The target is a putative pterin-4-alpha-carbinolamine dehydratase from Verrucomicrobiota.

Target sequence: MTTPLDSETIANALETLNGWDHRENKLSRQYVFDSFSAAIGCIVQMAFACEQANHHPEIYQVYNRLKIDLTTHDAGCQVTQKDLDLARAIEAVAQKQATA

Starting minibinder sequence: DEEEEVPISWKSLKNLADLFREFGEEEVLKLFDLIAEFFKNNGYKGVSLEIVIAVVSKFLNPDYEVKFSSKEKKEQFEKALKYLREFFKKKKKQ

Here is the predicted structure of the unmutated complex.
């Protein structure tokens, strides 16, 4: 969980996580919602998943758009399995609310 | 499309959850959309969730106390709060 993953493992995992990419030692995703409130509602649902995982992304917001960055601080700000697992949970939540 | 991305703090999410619980998610989110529209129409590249939560909290609870880390955030708060109050004054008279 705190062990950095190699690039091949990350690339293989991302083949089933459309829209997520691996750059600058993090997993990144952007979402576009129908409205500001839809984006905020999605963030609240993501927060529950983050608390359950005890793992928290950097979330940036611009009106109806979100940028999600995931990395594991305890692993020297590198991508770990915790990041991949949370990315899948976030994507499941976002697919119910996003039109991106 | 040079909008400014604004980081979201986890403390802000807790404050949002409290606001939802006290006043109802639907009502709070409608106010959020009005504030976001105000900022977008006035040329702001973005607005932090912290400011939006503070505006709605103060609008719904006049005794709410708020502090800001910068003069810019305080001005954004005051302008948005004034807009929201005037918006509902016009609605009430319709």
């Amino acid at each position: 969980m705190t062990t950095p993953l190699d690039s091949e493992t990350i690339a293989n995992a991302l083949e089933t996580l459309n829209g997520w990419d691996h750059r600058e030692n993090k997993l990144s995703r952007q979402y576009v919602f129908d409205s500001f409130s839809a984006a905020i509602g999605c963030i609240v649902q993501m927060a529950f998943a983050c608390e359950q995982a005890n793992h928290h992304p950097e979330i940036y917001q611009v009106y109806n758009r979100l940028k999600i960055d995931l990395t594991t601080h305890d692993a020297g700000c590198q991508v770990t399995q915790k990041d991949l697992d949370l990315a899948r949970a976030i994507e499941a939540v976002a697919q119910k609310q996003a039109t991106a | 499309d040079e909008e400014e991305e604004v980081p979201i703090s986890w403390k802000s999410l807790k404050n949002l959850a409290d606001l939802f619980r006290e006043f109802g998610e639907e009502e709070v989110l409608k106010l959020f959309d009005l504030i976001a529209e105000f900022f977008k129409n006035n040329g702001y590249k973005g607005v932090s969730l912290e400011i939006v939560i503070a505006v709605v909290s103060k609008f719904l609870n006049p005794d709410y106390e708020v502090k800001f880390s910068s003069k810019e955030k305080k001005e954004q708060f005051e302008k948005a709060l004034k807009y929201l109050r005037e918006f509902f004054k016009k609605k009430k008279k319709q």

Every structure and every effect on binding described here comes from computation, with no experiment behind it.

## Round 1: F39Y

Phe39, in the binder's second helix, only grazes the target's Tyr63. Adding a hydroxyl with F39Y leaves predicted binding about the same. The tyrosine also just brushes Tyr63, so the new polar group probably has little to engage. The starting design remains the baseline.

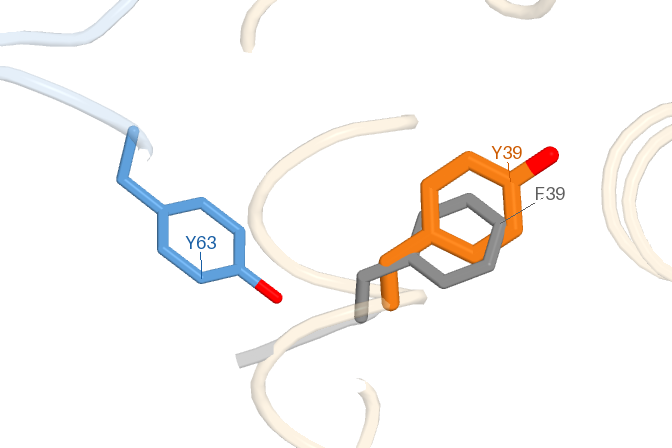
F39Y beside the target's Tyr63, with the old side chain in gray, the new one in orange and the target in blue. Only one of the repeated predictions is pictured each time, with dashes for its possible hydrogen bonds; the text counts only contacts that most of the models share.

## Round 2: P7K/A36E

Pro7, in the binder's N-terminal loop, rests on the target's Tyr60, while Ala36 in helix 2 touches the target's Phe36. The double mutant outperforms the starting design in silico and becomes the baseline.

Lys7 keeps the Tyr60 contact and forms a salt bridge with the target's Glu58, and Glu36 still lies against Phe36. Elsewhere, the binder's Leu16 and Phe20 gain contacts with Ile40 and Gly41, while its Glu5 and Asp33 lose some of theirs. Lysine suits this spot, with a hydrocarbon stem for the aromatic ring and a positive tip for the acid, but neither mutation is tested alone, so the credit stays with the pair.

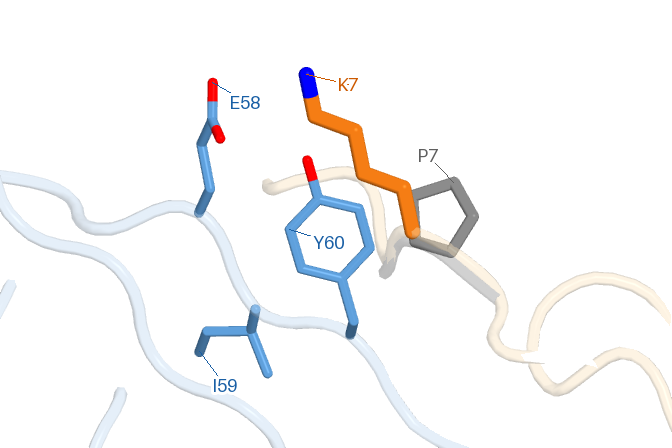
P7K with the target's Glu58, Ile59 and Tyr60.

## Round 3: L13Y

Leu13, in the binder's first helix, packs against the target's Ile43. With L13Y, predicted binding is weaker, and the baseline stands. The complex cannot be modelled with confidence, so the new contacts are unknown. A large ring with a polar tip may simply be a poor fit for this aliphatic site.

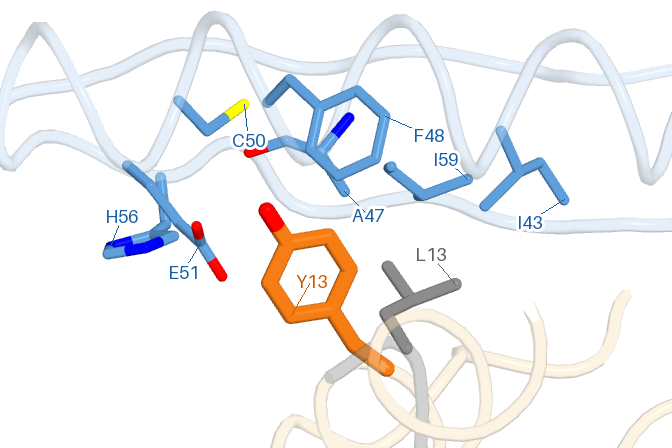
L13Y among target residues including Ile43, Ala47 and Ile59.

## Round 4: E5P

The binder's Glu5 lies against a target strand, touching Tyr60 and forming a salt bridge with Lys67. The E5P variant is expected to be a stronger binder and is carried forward. Pro5 gives up the salt bridge and settles across Tyr60, Gln61 and Val62. Nonpolar contact with this strand seems to be worth more than an exposed charge pair.

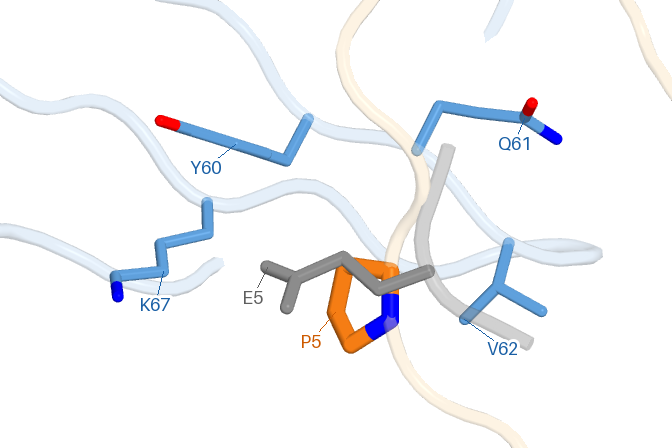
E5P with the target's Tyr60, Gln61, Val62 and Lys67.

## Round 5: P5W

P5W replaces that proline, which covers the target's Tyr60, Gln61 and Val62, with the largest side chain. The variant performs about as well as the baseline in silico, and proline stays.

Trp5 keeps those contacts and spreads to Gln30, Arg65, Leu66 and Lys67, while the binder's Phe20 slips off Gly41. The wider footprint brings no net gain. That such different residues do equally well suggests that what counts here is a nonpolar surface, more than its exact shape.

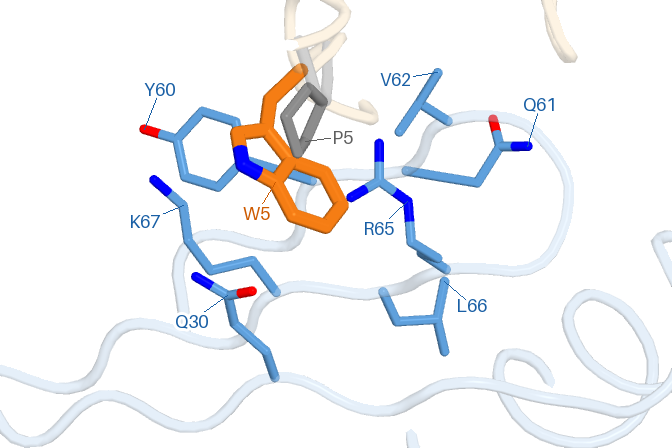
P5W with target residues including Gln30, Tyr60, Val62 and Lys67.

## Round 6: I8F/E36H

The binder's Ile8 makes a backbone hydrogen bond with the target's Ile59 and touches Gln61, and its Glu36 sits on the target's Phe36. Mutated together, they give a design that underperforms in silico and is dropped.

Phe8 keeps the backbone bond and trades Gln61 for packing with Ile43 and Ile59. His36 adds Tyr63. Elsewhere a few contacts appear, and the binder's Phe20 loses Gly41. These changes do not explain the decline, and either mutation could be responsible.

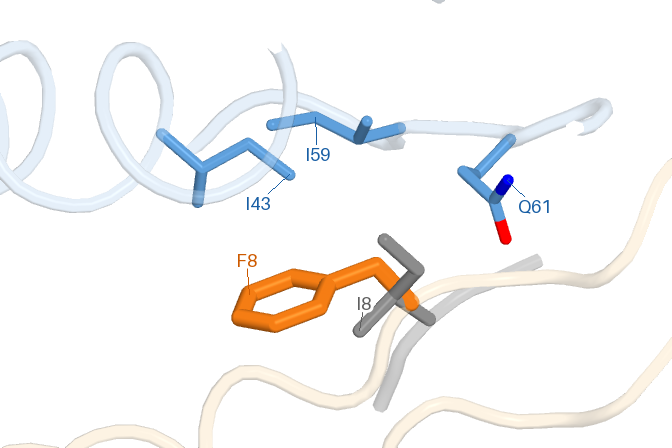
I8F with the target's Ile43, Ile59 and Gln61.

## Round 7: L13I

In the current baseline, the binder's Leu13 touches both Ile43 and Ile59 of the target. Swapping it for its isomer makes predicted binding stronger, and L13I joins the baseline. Ile13 has the same partners, so the contacts alone don't account for the gain. Branching closer to the backbone may give a snugger fit, which would agree with tyrosine's poor showing here.

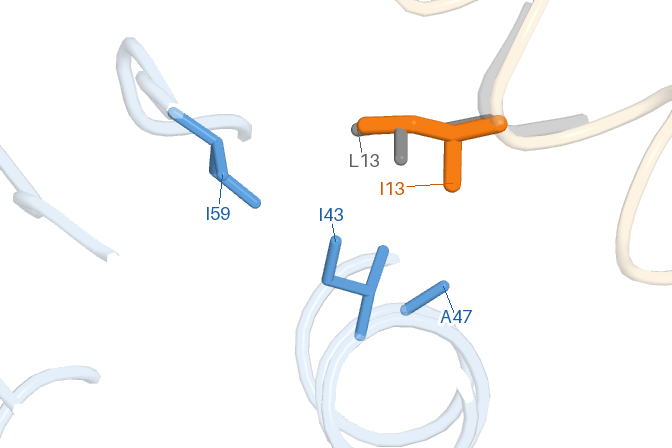
L13I with the target's Ile43, Ala47 and Ile59.

## Round 8: F20G

Phe20, in the binder's helix 1, lies over Gly41 and Val44 on a target helix. F20G removes the side chain altogether. The result is expected to be a weaker binder and is not kept.

Gly20 has no lasting contact with the target, and new hydrogen bonds elsewhere, from the binder's Trp10 to His56 and Glu25 to Gln45, do not compensate. The ring probably fills the space left open by the target's Gly41. Glycine may also loosen the binder's helix.

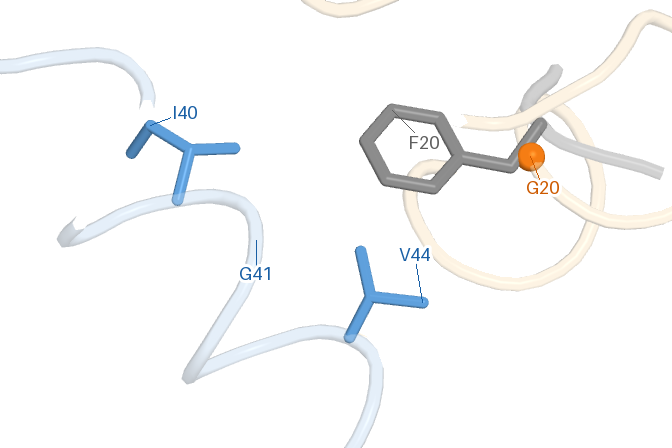
F20G with the target's Ile40, Gly41 and Val44.

## Round 9: L29H

The binder's Leu29, in helix 2, packs against the target's Ser37 and Ile40. L29H underperforms the baseline in silico, so leucine stays.

His29 hydrogen-bonds to Ser37 but no longer reaches Ile40. The binder's Asp33 loses its own bond to Ser37, and Phe20 and Phe32 shed contacts too. In effect, the serine changes partners while hydrophobic packing is lost, which is likely a poor exchange.

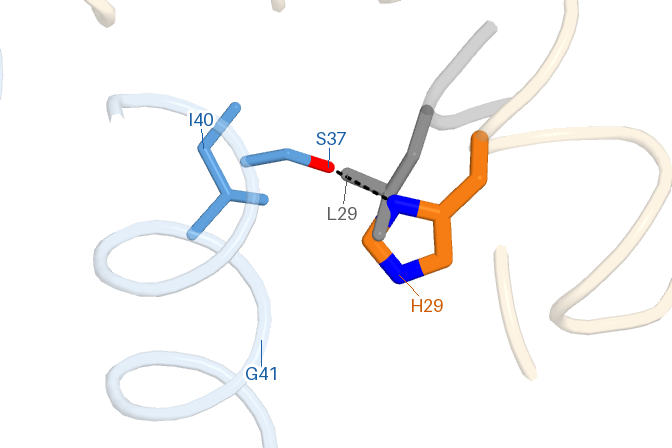
L29H with the target's Ser37, Ile40 and Gly41.

## Round 10: E3M/L29N

Near the binder's N-terminus, Glu3 makes a backbone hydrogen bond with the target's Arg65. E3M is paired here with L29N, at the leucine that covers Ser37 and Ile40. Predicted binding is much weaker, and both are discarded.

Met3 keeps the backbone bond and adds contact with Val62, whereas Asn29 has no stable hold on the target. The binder's Phe20 again loses Gly41. The short, polar asparagine is the likelier cause, though the pairing leaves that unproven.

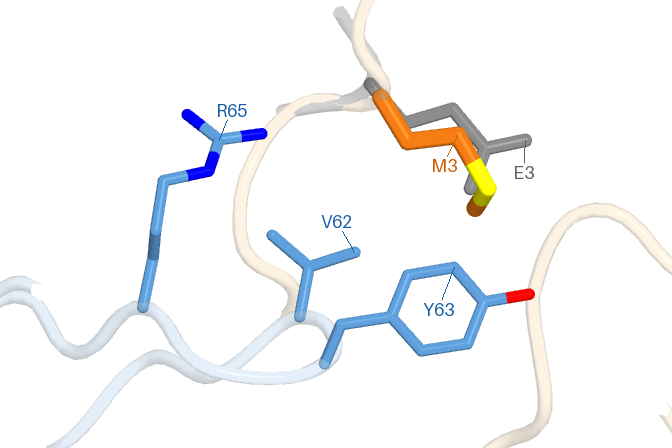
E3M with the target's Val62, Tyr63 and Arg65.

## Round 11: E4R/L16Q

The binder's Glu4 hardly touches the target's Val62, while Leu16 in helix 1 packs against Ile40 and Val44. The double mutant underperforms by a wide margin in silico, leaving the baseline in place.

No reliable model of the complex emerges. Putting a polar amide against hydrophobic side chains is a plausible cost, but the charge reversal at position 4 cannot be ruled out.

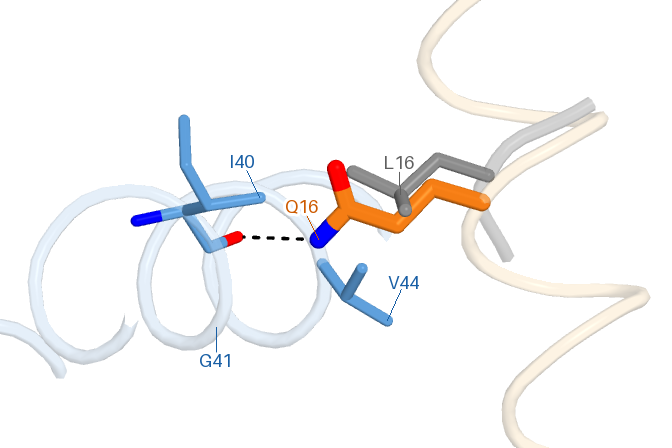
L16Q with the target's Ile40, Gly41 and Val44.

## Round 12: L29A

L29A trims the binder's contact with Ser37 and Ile40 to a methyl group. This variant is expected to be a weaker binder and is set aside. Ala29 only skims Ser37 and misses Ile40. Since alanine is nonpolar and favors helices, the loss suggests that this position also needs reach.

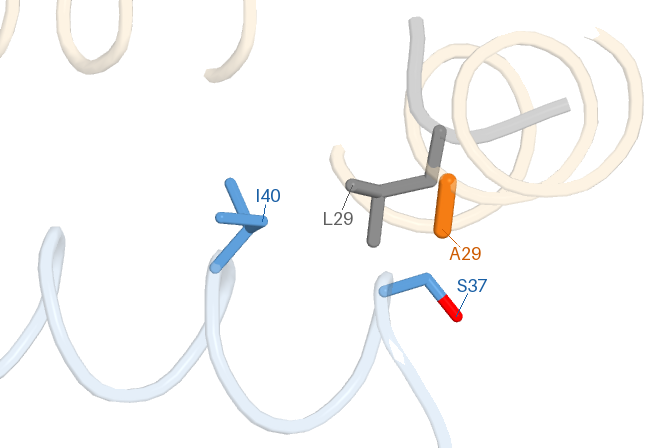
L29A with the target's Ser37 and Ile40.

## Round 13: P5Q/L29I

This round changes the binder's Pro5, which lies on Tyr60, Gln61 and Val62, along with Leu29, which lies on Ser37 and Ile40. Predicted binding is weaker, and the baseline holds.

Gln5 touches Tyr60, Val62 and Lys67 but not Gln61, and the binder's Glu3 loses its backbone bond to Arg65. Ile29 touches only Ser37. The blame can't be divided, but it is notable that every replacement for Leu29, even its isomer, loses the target's Ile40.

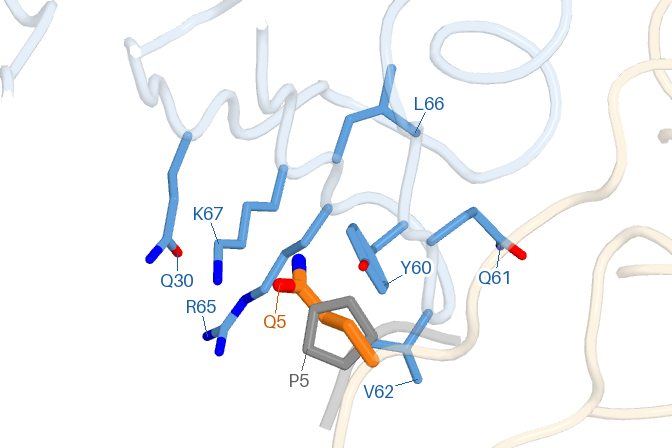
P5Q with target residues including Tyr60, Gln61, Val62 and Lys67.

## Round 14: E4D

E4D shortens the binder's Glu4, which has only a glancing contact with the target's Val62. Predicted binding is essentially unchanged, and the mutation is not adopted. Asp4 is just as peripheral and carries the same charge, so the target probably sees little difference.

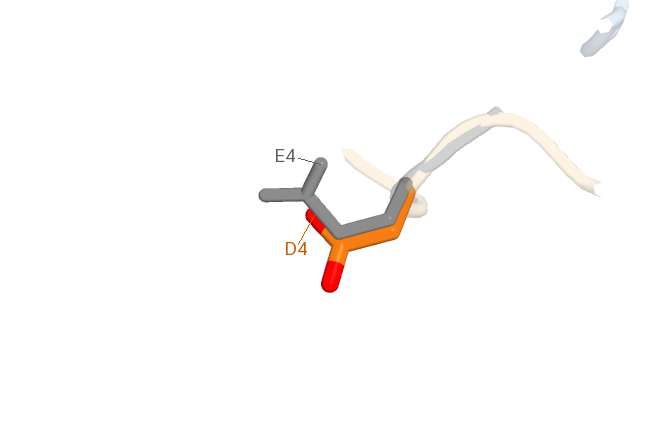
E4D, with no target residue near enough to be drawn.

## Round 15: L16F

L16F puts an aromatic ring where the binder's Leu16 meets the target's Ile40 and Val44. The variant is expected to be a far weaker binder, so leucine is retained.

Phe16 touches Ile40 but loses Val44. Its neighbors suffer as well, with the binder's Ile13 coming off Ile59 and Leu29 off Ile40. The ring may be too bulky, pushing the surrounding packing apart. Hydrophobicity alone does not appear to be enough here.

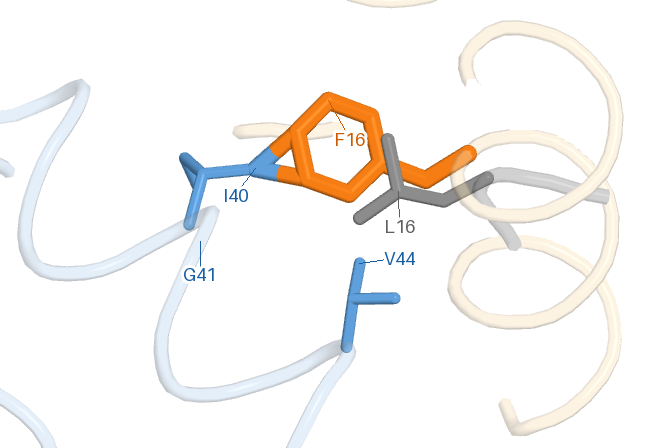
L16F with the target's Ile40, Gly41 and Val44.

## Round 16: A17M

Ala17, in the binder's helix 1, scarcely reaches the target's Val44. A17M outperforms the baseline in silico and takes its place.

Met17 extends along the target helix to Ala47, Phe48 and Glu51. Elsewhere, the binder's Leu49 gains contact with Gln61, and its Lys45 loses a backbone bond to Tyr63. The long, flexible side chain likely helps by covering a largely hydrophobic patch that alanine leaves bare.

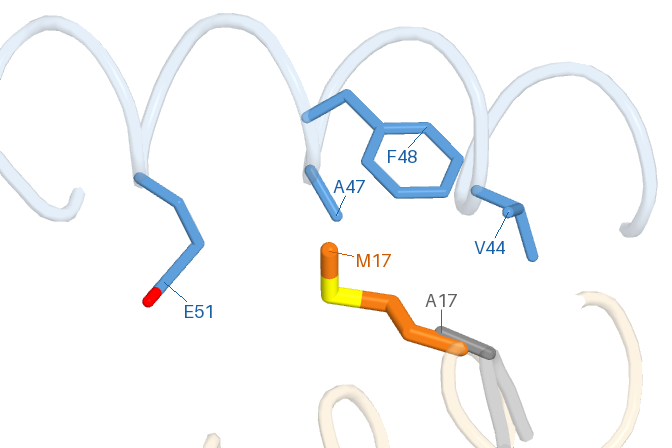
A17M with the target's Val44, Ala47, Phe48 and Glu51.

## Round 17: E3V

In this baseline, the binder's Glu3 packs against and hydrogen-bonds to the target's Tyr63, and also makes a backbone bond with Arg65. E3V comes out about level in silico, so glutamate stays. Val3 keeps the backbone bond and the Tyr63 packing, and it swaps the Tyr63 hydrogen bond for contact with Val62, apparently an even trade.

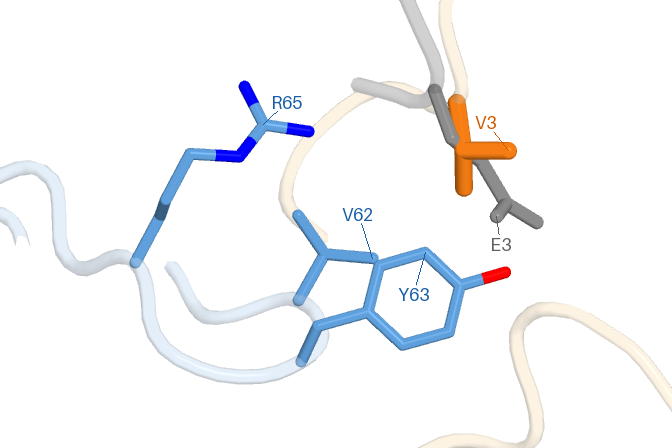
E3V with the target's Val62, Tyr63 and Arg65.

## What this target wants

The best design is the one from round 16, carrying E5P/P7K/L13I/A17M/A36E. Its interface is modelled with confidence, and its predicted binding is much stronger than that of the starting design.

Final sequence: DEEEPVKISWKSIKNLMDLFREFGEEEVLKLFDLIEEFFKNNGYKGVSLEIVIAVVSKFLNPDYEVKFSSKEKKEQFEKALKYLREFFKKKKKQ

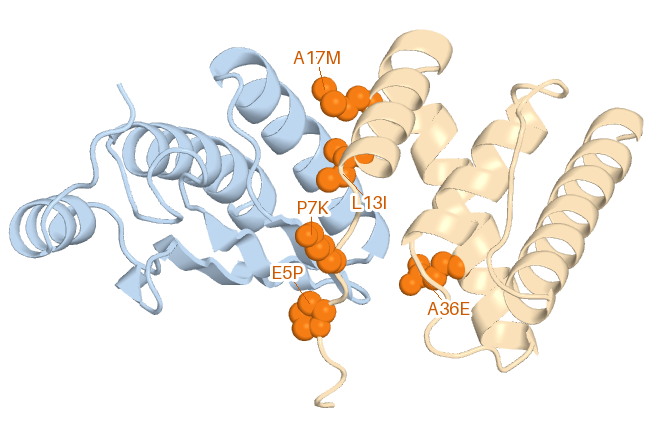
The final complex, with the target in pale blue, the binder in pale orange and the side chains that differ from the start as orange spheres.

The predictions favor a binder that grips both a target strand and the hydrophobic helix face beside it. Along the strand, the binder's Val6 and Ile8 make backbone hydrogen bonds with Gln61 and Ile59. Position 5 does best with a nonpolar residue, either proline or tryptophan, over Tyr60 to Val62. Lys7 pairs with the target's Glu58, though its benefit is seen only together with A36E. Binder positions 3, 4 and 39 tolerate the single mutations tried.

On the helix face, the predictions favor hydrophobic side chains of the proper size and shape. These are isoleucine at binder position 13 against Ile43 and Ile59, leucine at 16 against Ile40 and Val44, methionine at 17 reaching Phe48, phenylalanine at 20 over Gly41, and leucine at 29 reaching Ile40. The binder's Trp10, set among Ala47, Cys50, His56, Pro57 and Ile59, and its Phe32 and Leu49, on Phe36 and Ile40, complete this surface but are never varied.

The changes to avoid, by these predictions, are aromatic rings at binder positions 13 and 16, stripping the side chain from 20, and small or polar residues at 29. Extra bulk pays when it covers open hydrophobic surface, as Met17 does, and tends to cost where the packing is already close.